Interviewer: What is the target, and where does the binder sit?

Designer: It is an ABM domain-containing protein from Actinomycetes, possibly just one domain of it. The site is helical, with prolines, alanines and leucines among charged and polar residues. All structures and binding effects here are computed, not measured.

Interviewer: The target sequence is: MSDFLVYLDTSDVQPGKLGELKVAMEDLASFVEANEPRIIAYDVYFSDDGTRMNVLQVHQDLASLEFHLEVAGPRFPPIAPLVRLRTIEIFGAVNEELVKQLEAKTQLLGGTVIIRNLHAGFARVAV

The starting design, a 70-residue minibinder, is: GKIIIETLEELRKAVEDHKKNEPSKEEIIELFQGAGEFYEKNKDDPEKAKLAQYTMSVAFKQMLDILKQQ

The two are predicted to dock like this:
């Protein structure tokens, strides 16, 4: 059974903000790459028409996501006016305090937190 | 209601009042949104942008503190 934790958020892109949002998200992803060596993947995706954004994160464990929220969280609020957050989905085991951190984000940015429990699977990642 | 913040001085006062007065969830959301709009309108001015980002971080921490008490 994998201890990996996958974070996926879904946002609408505010009208006219796609170009600015792309630049801001490139800067944020570079910060994460430089400062969070335990994250396996941090990827930003846009739909073909540029109206939807996803941020996909693959973490080695719950502690990696907690660290991410601590060090990158203060950098997310300037992105808030560029998007409208719809969901944060977590695939994996969480604790109550992590859920409250995610709920603080959705209380401020909109949307809901959704937890998906592992039923079966595997991960082939050299750690 | 929505909070409208138009000047640096208004933003300074708003964040100071929130730090002193134990705001409600609604007031925290209003501050966060008002500071976000102020940031968007003023991001070319480094001082205004920095204070707006700080204000949004204060609101996030305040919201988290409220949720931890539940």
């Amino acid at each position: 059974m994998s201890d990996f934790l996958v974070y996926l958020d879904t946002s609408d892109v505010q009208p006219g903000k796609l170009g600015e949002l792309k630049v801001a998200m490139e800067d944020l992803a570079s910060f994460v790459e430089a400062n969070e060596p335990r994250i396996i993947a941090y990827d930003v995706y846009f739909s073909d028409d540029g109206t939807r954004m996803n941020v996909l994160q693959v973490h080695q464990d719950l502690a990696s996501l907690e660290f991410h929220l601590e060090v990158a969280g203060p950098r997310f609020p300037p992105i808030a006016p560029l998007v409208r957050l719809r969901t944060i989905e977590i695939f994996g085991a969480v604790n109550e305090e992590l859920v409250k951190q995610l709920e603080a984000k959705t209380q401020l940015l909109g949307g809901t937190v959704i937890i998906r429990n592992l039923h079966a699977g595997f991960a082939r990642v050299a750690v | 209601g929505k909070i409208i913040i138009e000047t640096l001085e208004e933003l300074r006062k708003a964040v100071e009042d929130h730090k002193k007065n134990e705001p409600s969830k609604e007031e925290i959301i209003e501050l966060f949104q008002g500071a976000g709009e102020f940031y968007e309108k003023n991001k070319d001015d480094p001082e205004k942008a920095k204070l707006a980002q700080y204000t949004m971080s204060v609101a996030f921490k305040q919201m988290l503190d409220i949720l931890k008490q539940q």

Each step alters the parent, the best design so far. What happens with binder Ala14 to Leu plus Gln53 to Glu?

Designer: Ala14, in helix 1, has no steady target contact, while Gln53, in helix 3, rests on target Pro78. The pair comes out ahead in the prediction and becomes the parent. Leu14 makes no steady contact either, and Glu53 lies against target Pro77. Neither substitution can be credited alone.

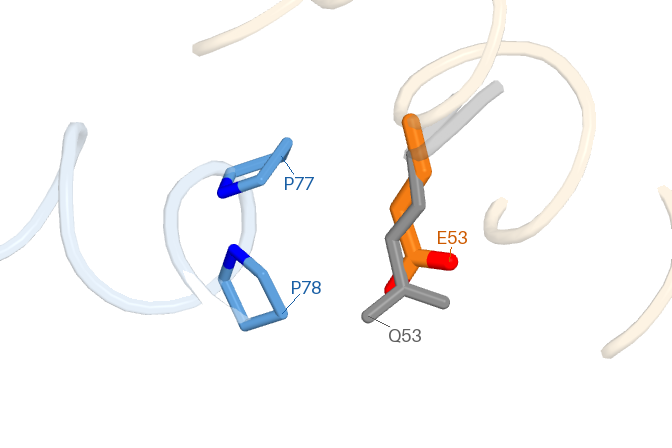
Binder Gln53 to Glu beside target Pro77 and Pro78, with the old side chain gray, the new one orange and target residues blue. These views use one predicted model apiece and draw its polar contacts as dashes; the discussion ignores those that don't recur across predictions.

Interviewer: What about Ile28 to Phe with Glu40 to Pro, both in binder helix 2?

Designer: Ile28 grazes target Leu108. Glu40 forms a salt bridge with target Lys17 and touches Pro81, but sits near the like-charged Glu20. Predicted affinity is far lower, so the parent stays. No reliable pose emerges. Proline may disrupt the helix, though the bulkier Phe28 could also contribute.

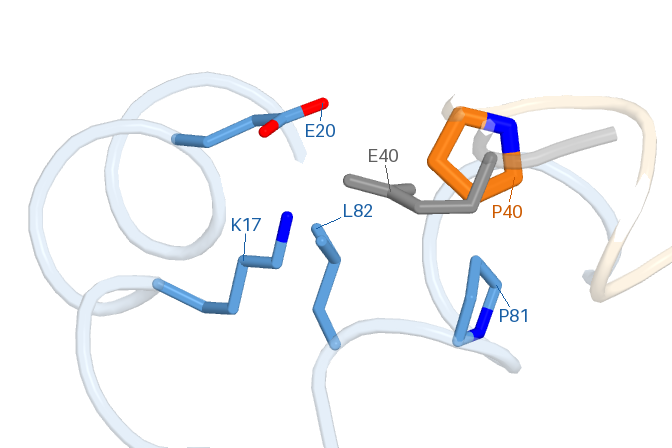
Binder Glu40 to Pro, with target Lys17, Glu20, Pro81 and Leu82.

Interviewer: And binder Glu30 to Gln?

Designer: Glu30, in helix 2, has no lasting contact with the target. The prediction is essentially unchanged, and Glu30 stays. Glutamine makes none either, so this charge seems to matter little.

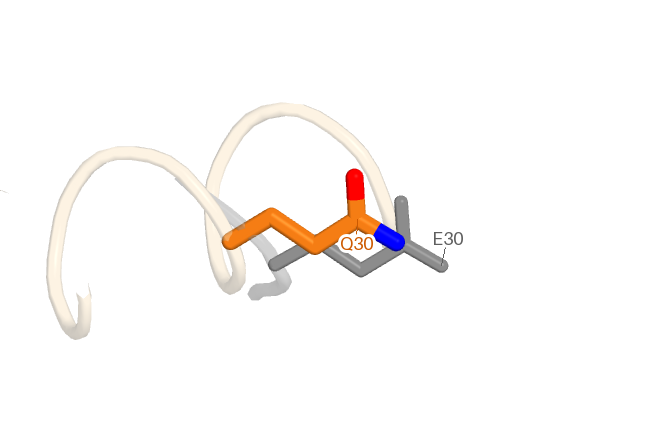
Binder Glu30 to Gln, with no target residue near enough to draw.

Interviewer: How does binder Phe32 to Lys fare?

Designer: Phe32, in helix 2, nestles against target Ala80, Leu108 and Leu109. The substitution is expected to hurt badly and is dropped. The complex has no dependable pose, plausibly because a charged, flexible chain suits that hydrophobic patch poorly.

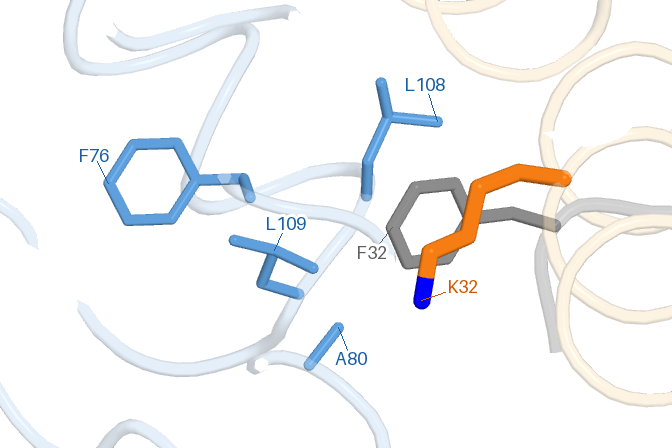
Binder Phe32 to Lys, with target Phe76, Ala80, Leu108 and Leu109.

Interviewer: What does binder Glu40 to Leu do?

Designer: It gives up the glutamate that pairs with target Lys17, neighbours Glu20 and touches Pro81. This design comes out ahead in the prediction and is the new parent. Leu40 packs against target Pro81 and Leu82. A snug hydrophobic fit, with the repulsion from Glu20 gone, probably outweighs the lost salt bridge.

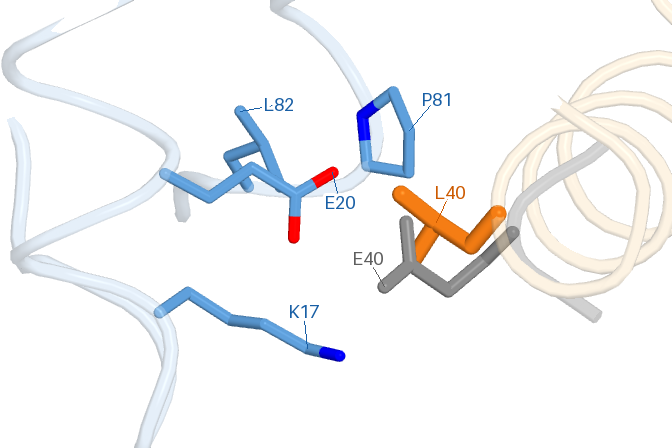
Binder Glu40 to Leu, with target Lys17, Glu20, Pro81 and Leu82.

Interviewer: And binder Phe32 to Asn?

Designer: The ring still covers target Ala80, Leu108 and Leu109 in this parent. With asparagine, predicted affinity is lower, so Phe32 remains. Asn32 reaches only Leu108 and is likely too short and polar to cover the patch.

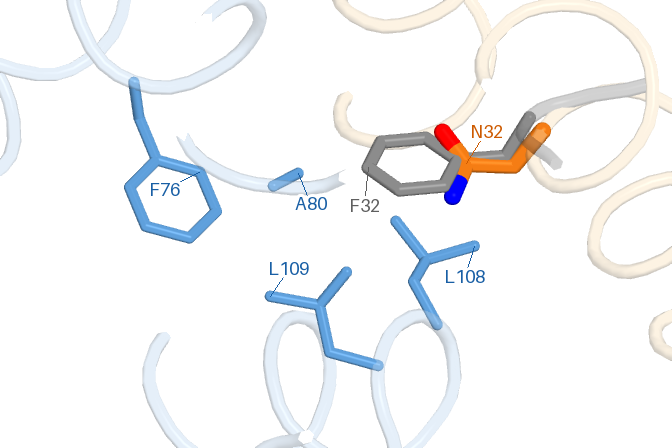
Binder Phe32 to Asn, with target Phe76, Ala80, Leu108 and Leu109.

Interviewer: What about Phe32 to Lys now that the binder carries Leu40?

Designer: It replaces the same ring on target Ala80, Leu108 and Leu109. The design falls far behind in the prediction and is set aside. Lys32 touches Leu108 and hydrogen-bonds to its backbone, which apparently cannot make up for leaving Ala80 and Leu109.

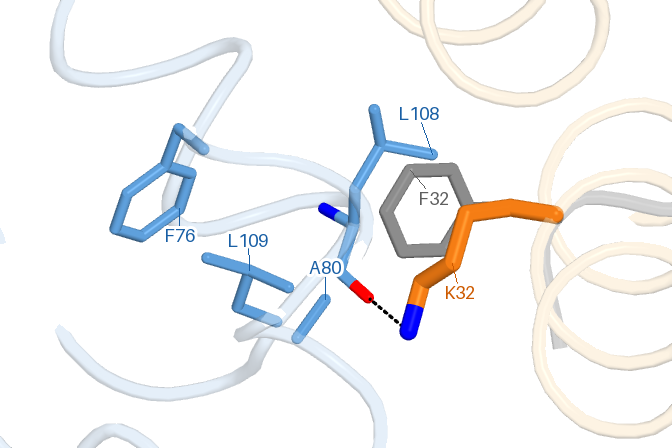
Binder Phe32 to Lys in the Leu40 parent, with target Phe76, Ala80, Leu108 and Leu109.

Interviewer: And binder Phe32 to Leu?

Designer: That puts a smaller hydrophobic residue where the ring meets target Ala80, Leu108 and Leu109. Predicted affinity drops sharply, and the parent stands. Leu32 retains only Leu108, suggesting that the ring's reach and shape matter as well as its hydrophobicity.

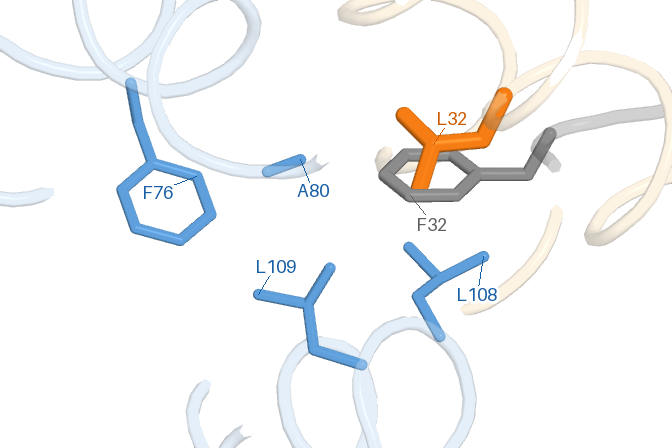
Binder Phe32 to Leu, with target Phe76, Ala80, Leu108 and Leu109.

Interviewer: In binder helix 3, what happens with Leu67 to Thr?

Designer: Leu67 lies against target Glu103 and Ala104. Threonine is expected to hurt considerably and is not kept. Thr67 touches target Lys100 instead. Binder Phe60 leaves target Ala104 and meets Gly73, while binder Leu64 loses target Lys100. The shorter side chain seems to let the helix settle differently.

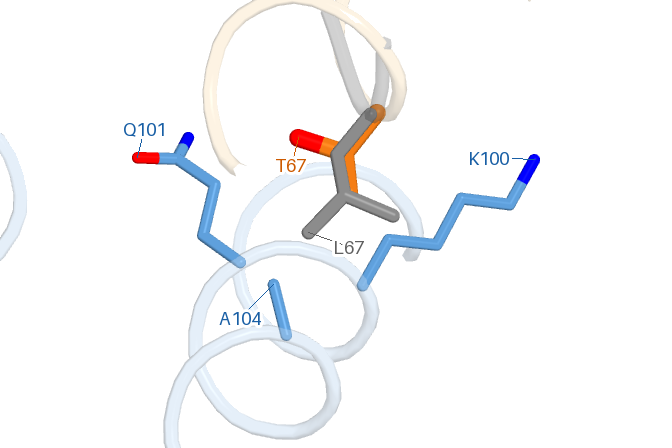
Binder Leu67 to Thr, with the old binder laid onto the new pose, beside target Lys100, Gln101 and Ala104.

Interviewer: And binder Phe60 to Lys?

Designer: Phe60, in helix 3, spans target Ala104, Lys105 and Leu108. The variant comes out behind in the prediction, so Phe60 stays. Lys60 holds only Leu108. It probably covers less nonpolar surface, and its charge may be unwelcome near Lys105.

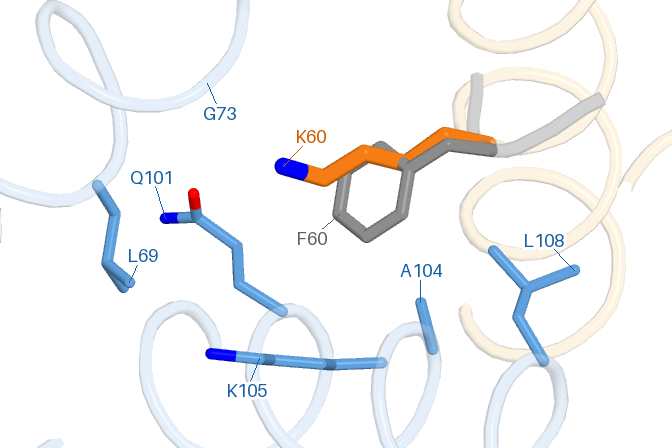
Binder Phe60 to Lys, with target Leu69, Gly73, Gln101, Ala104, Lys105 and Leu108.

Interviewer: How about binder Leu64 to Gln?

Designer: Leu64, a turn further along, leans on target Lys100 and Gln101. Predicted affinity is lower with glutamine, and the parent is retained. Gln64 touches target Ala104 instead. Even polar residues have nonpolar carbon stretches, which leucine likely covers better.

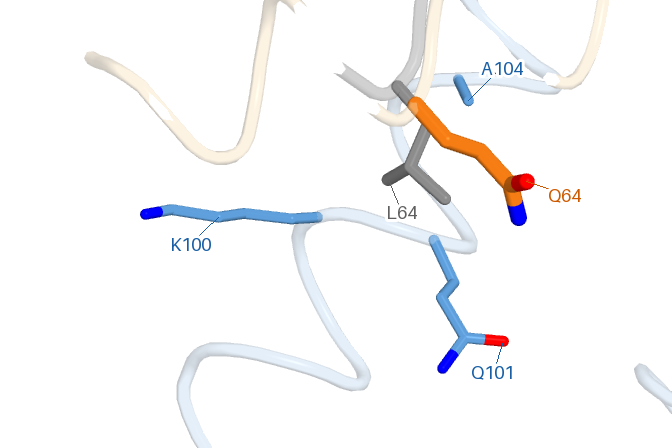
Binder Leu64 to Gln, with target Lys100, Gln101 and Ala104.

Interviewer: What does binder Ser57 to Ile do?

Designer: Ser57, in helix 3, only brushes target Pro77. Isoleucine is expected to help, and it joins the parent. Ile57 packs against target Pro74 and Pro77, probably covering nonpolar rings that serine is too small to reach properly.

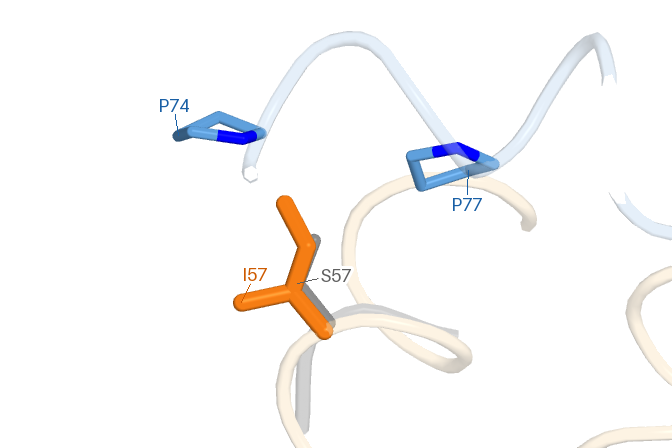
Binder Ser57 to Ile, with target Pro74 and Pro77.

Interviewer: And binder Ile28 to Leu together with Lys43 to Tyr?

Designer: Ile28 skims target Leu108, and Lys43, in a loop, rests on target Glu20 and forms a salt bridge with it. The pair lands behind in the prediction and is dropped. Leu28 still skims Leu108, but Tyr43 has no steady contact. The lost salt bridge is a plausible cause, although this step cannot separate the substitutions.

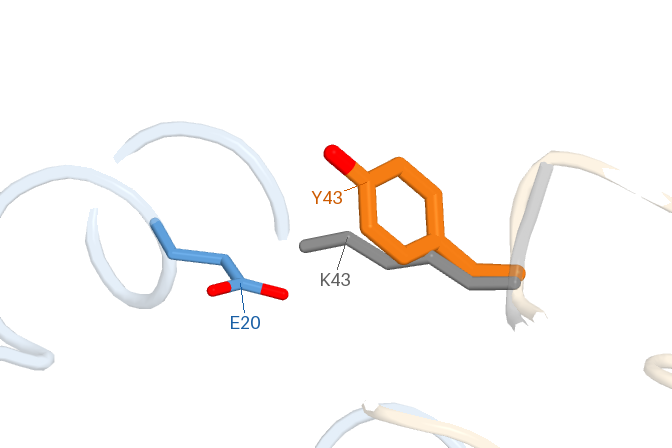
Binder Lys43 to Tyr, with target Glu20.

Interviewer: What about binder Leu40 to Phe?

Designer: In this parent, Leu40 sits on target Pro81. Predicted affinity is much lower with phenylalanine, so leucine stays. Phe40 leaves Pro81 and meets target Lys17, Glu20 and Leu82. The ring may be too large for leucine's place and end up against charged residues.

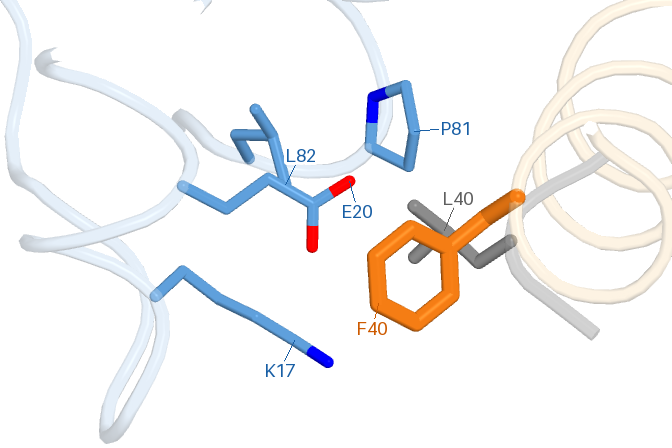
Binder Leu40 to Phe, with target Lys17, Glu20, Pro81 and Leu82.

Interviewer: And binder Tyr39 to Phe?

Designer: Tyr39, in helix 2, lies against target Pro78. The two designs are about level in the prediction, and tyrosine is retained. Phe39 makes the same contact, so the hydroxyl appears dispensable.

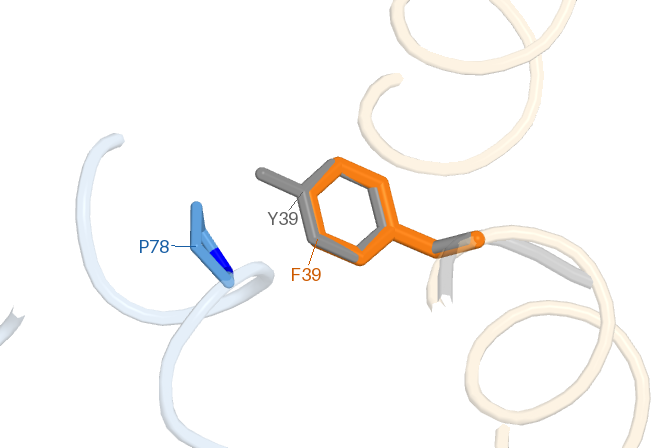
Binder Tyr39 to Phe, with target Pro78.

Interviewer: How do binder Leu64 to Asp and Leu67 to Tyr fare together?

Designer: Leu64 touches target Lys100 and Gln101. Leu67 meets target Glu103 and Ala104, and here has a backbone hydrogen bond to Lys100. The pair is expected to hurt greatly, so both leucines stay. Asp64 only grazes Gln101 and Ala104. Tyr67 contacts Lys100, Glu103, Ala104 and Gln107, hydrogen-bonding to Gln107, while binder Phe60 trades target Ala104 for Leu109. Lost packing at position 64 would fit the glutamine result, but tyrosine's bulk could also be responsible.

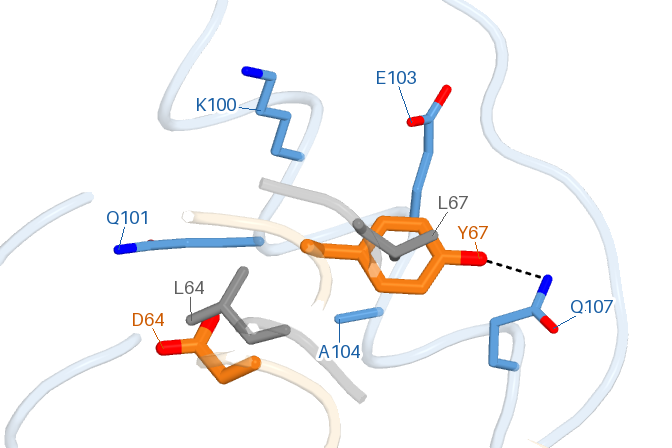
Binder Leu64 to Asp and Leu67 to Tyr, with target Lys100, Gln101, Glu103, Ala104 and Gln107.

Interviewer: And binder Phe32 to Thr?

Designer: Phe32 continues to rest on target Ala80, Leu108 and Leu109. Threonine comes out far behind in the prediction and is discarded. Thr32 scarcely reaches target Pro77 and Leu108, and binder Glu53 loses target Pro77. So small a residue probably leaves the patch uncovered.

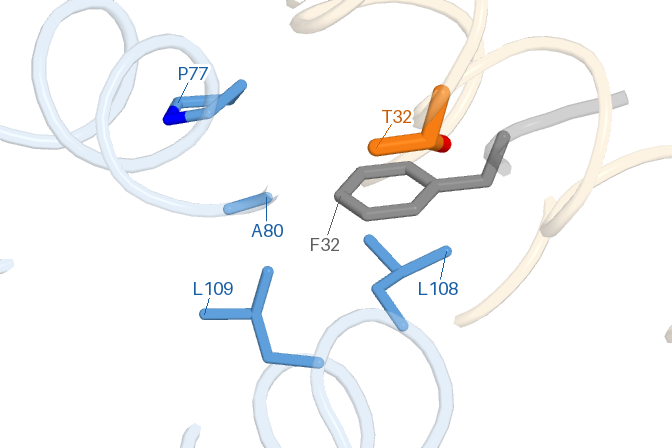
Binder Phe32 to Thr, with target Pro77, Ala80, Leu108 and Leu109.

Interviewer: What happens with binder Ile28 to Val?

Designer: Ile28 makes only glancing contact with target Leu108. Predicted affinity is about the same, and the parent stays. Val28 is equally peripheral, which likely explains the tolerance. Binder Leu40 also picks up target Leu82, with no evident benefit.

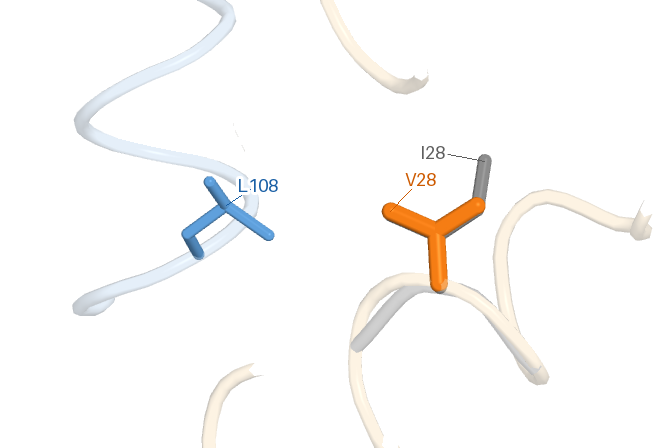
Binder Ile28 to Val, with target Leu108.

Interviewer: Which design is best overall?

Designer: The one combining Ala14 to Leu, Gln53 to Glu, Glu40 to Leu and Ser57 to Ile. Its predicted affinity is far higher than the starting design's, and its interface is modelled with confidence.

Its sequence is: GKIIIETLEELRKLVEDHKKNEPSKEEIIELFQGAGEFYLKNKDDPEKAKLAEYTMIVAFKQMLDILKQQ

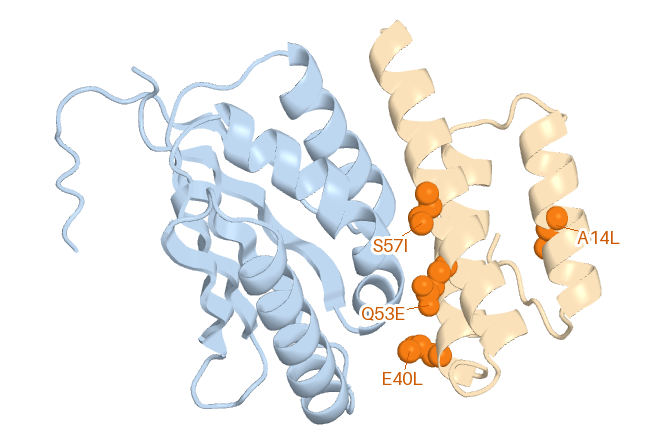
The whole final complex, with the target pale blue, the binder pale orange and side chains that differ from the start as orange spheres.

Interviewer: So what does this target want from a binder?

Designer: The predictions favor well-fitted hydrophobic side chains. Binder position 32 does best with phenylalanine across target Ala80, Leu108 and Leu109. In helix 3, they favor Phe60 on target Ala104 and Leu108, Leu64 on Lys100 and Gln101, and Leu67 on Glu103 and Ala104.

The target's prolines offer further packing: binder Leu40 on Pro81, Ile57 on Pro74 and Pro77, and tyrosine or phenylalanine at 39 on Pro78. Binder Lys43 seems worth keeping opposite target Glu20, though that evidence comes from a paired substitution. Binder Glu53 and Met56 also touch the prolines, and Met63 meets target Ala104, Gln107 and Leu108, but none is changed on its own.

The predictions argue against smaller or polar residues at binder position 32, lysine at 60, polar residues at 64, threonine at 67, and phenylalanine or probably proline at 40. A new hydrogen bond does not appear to rescue a design that loses its packing.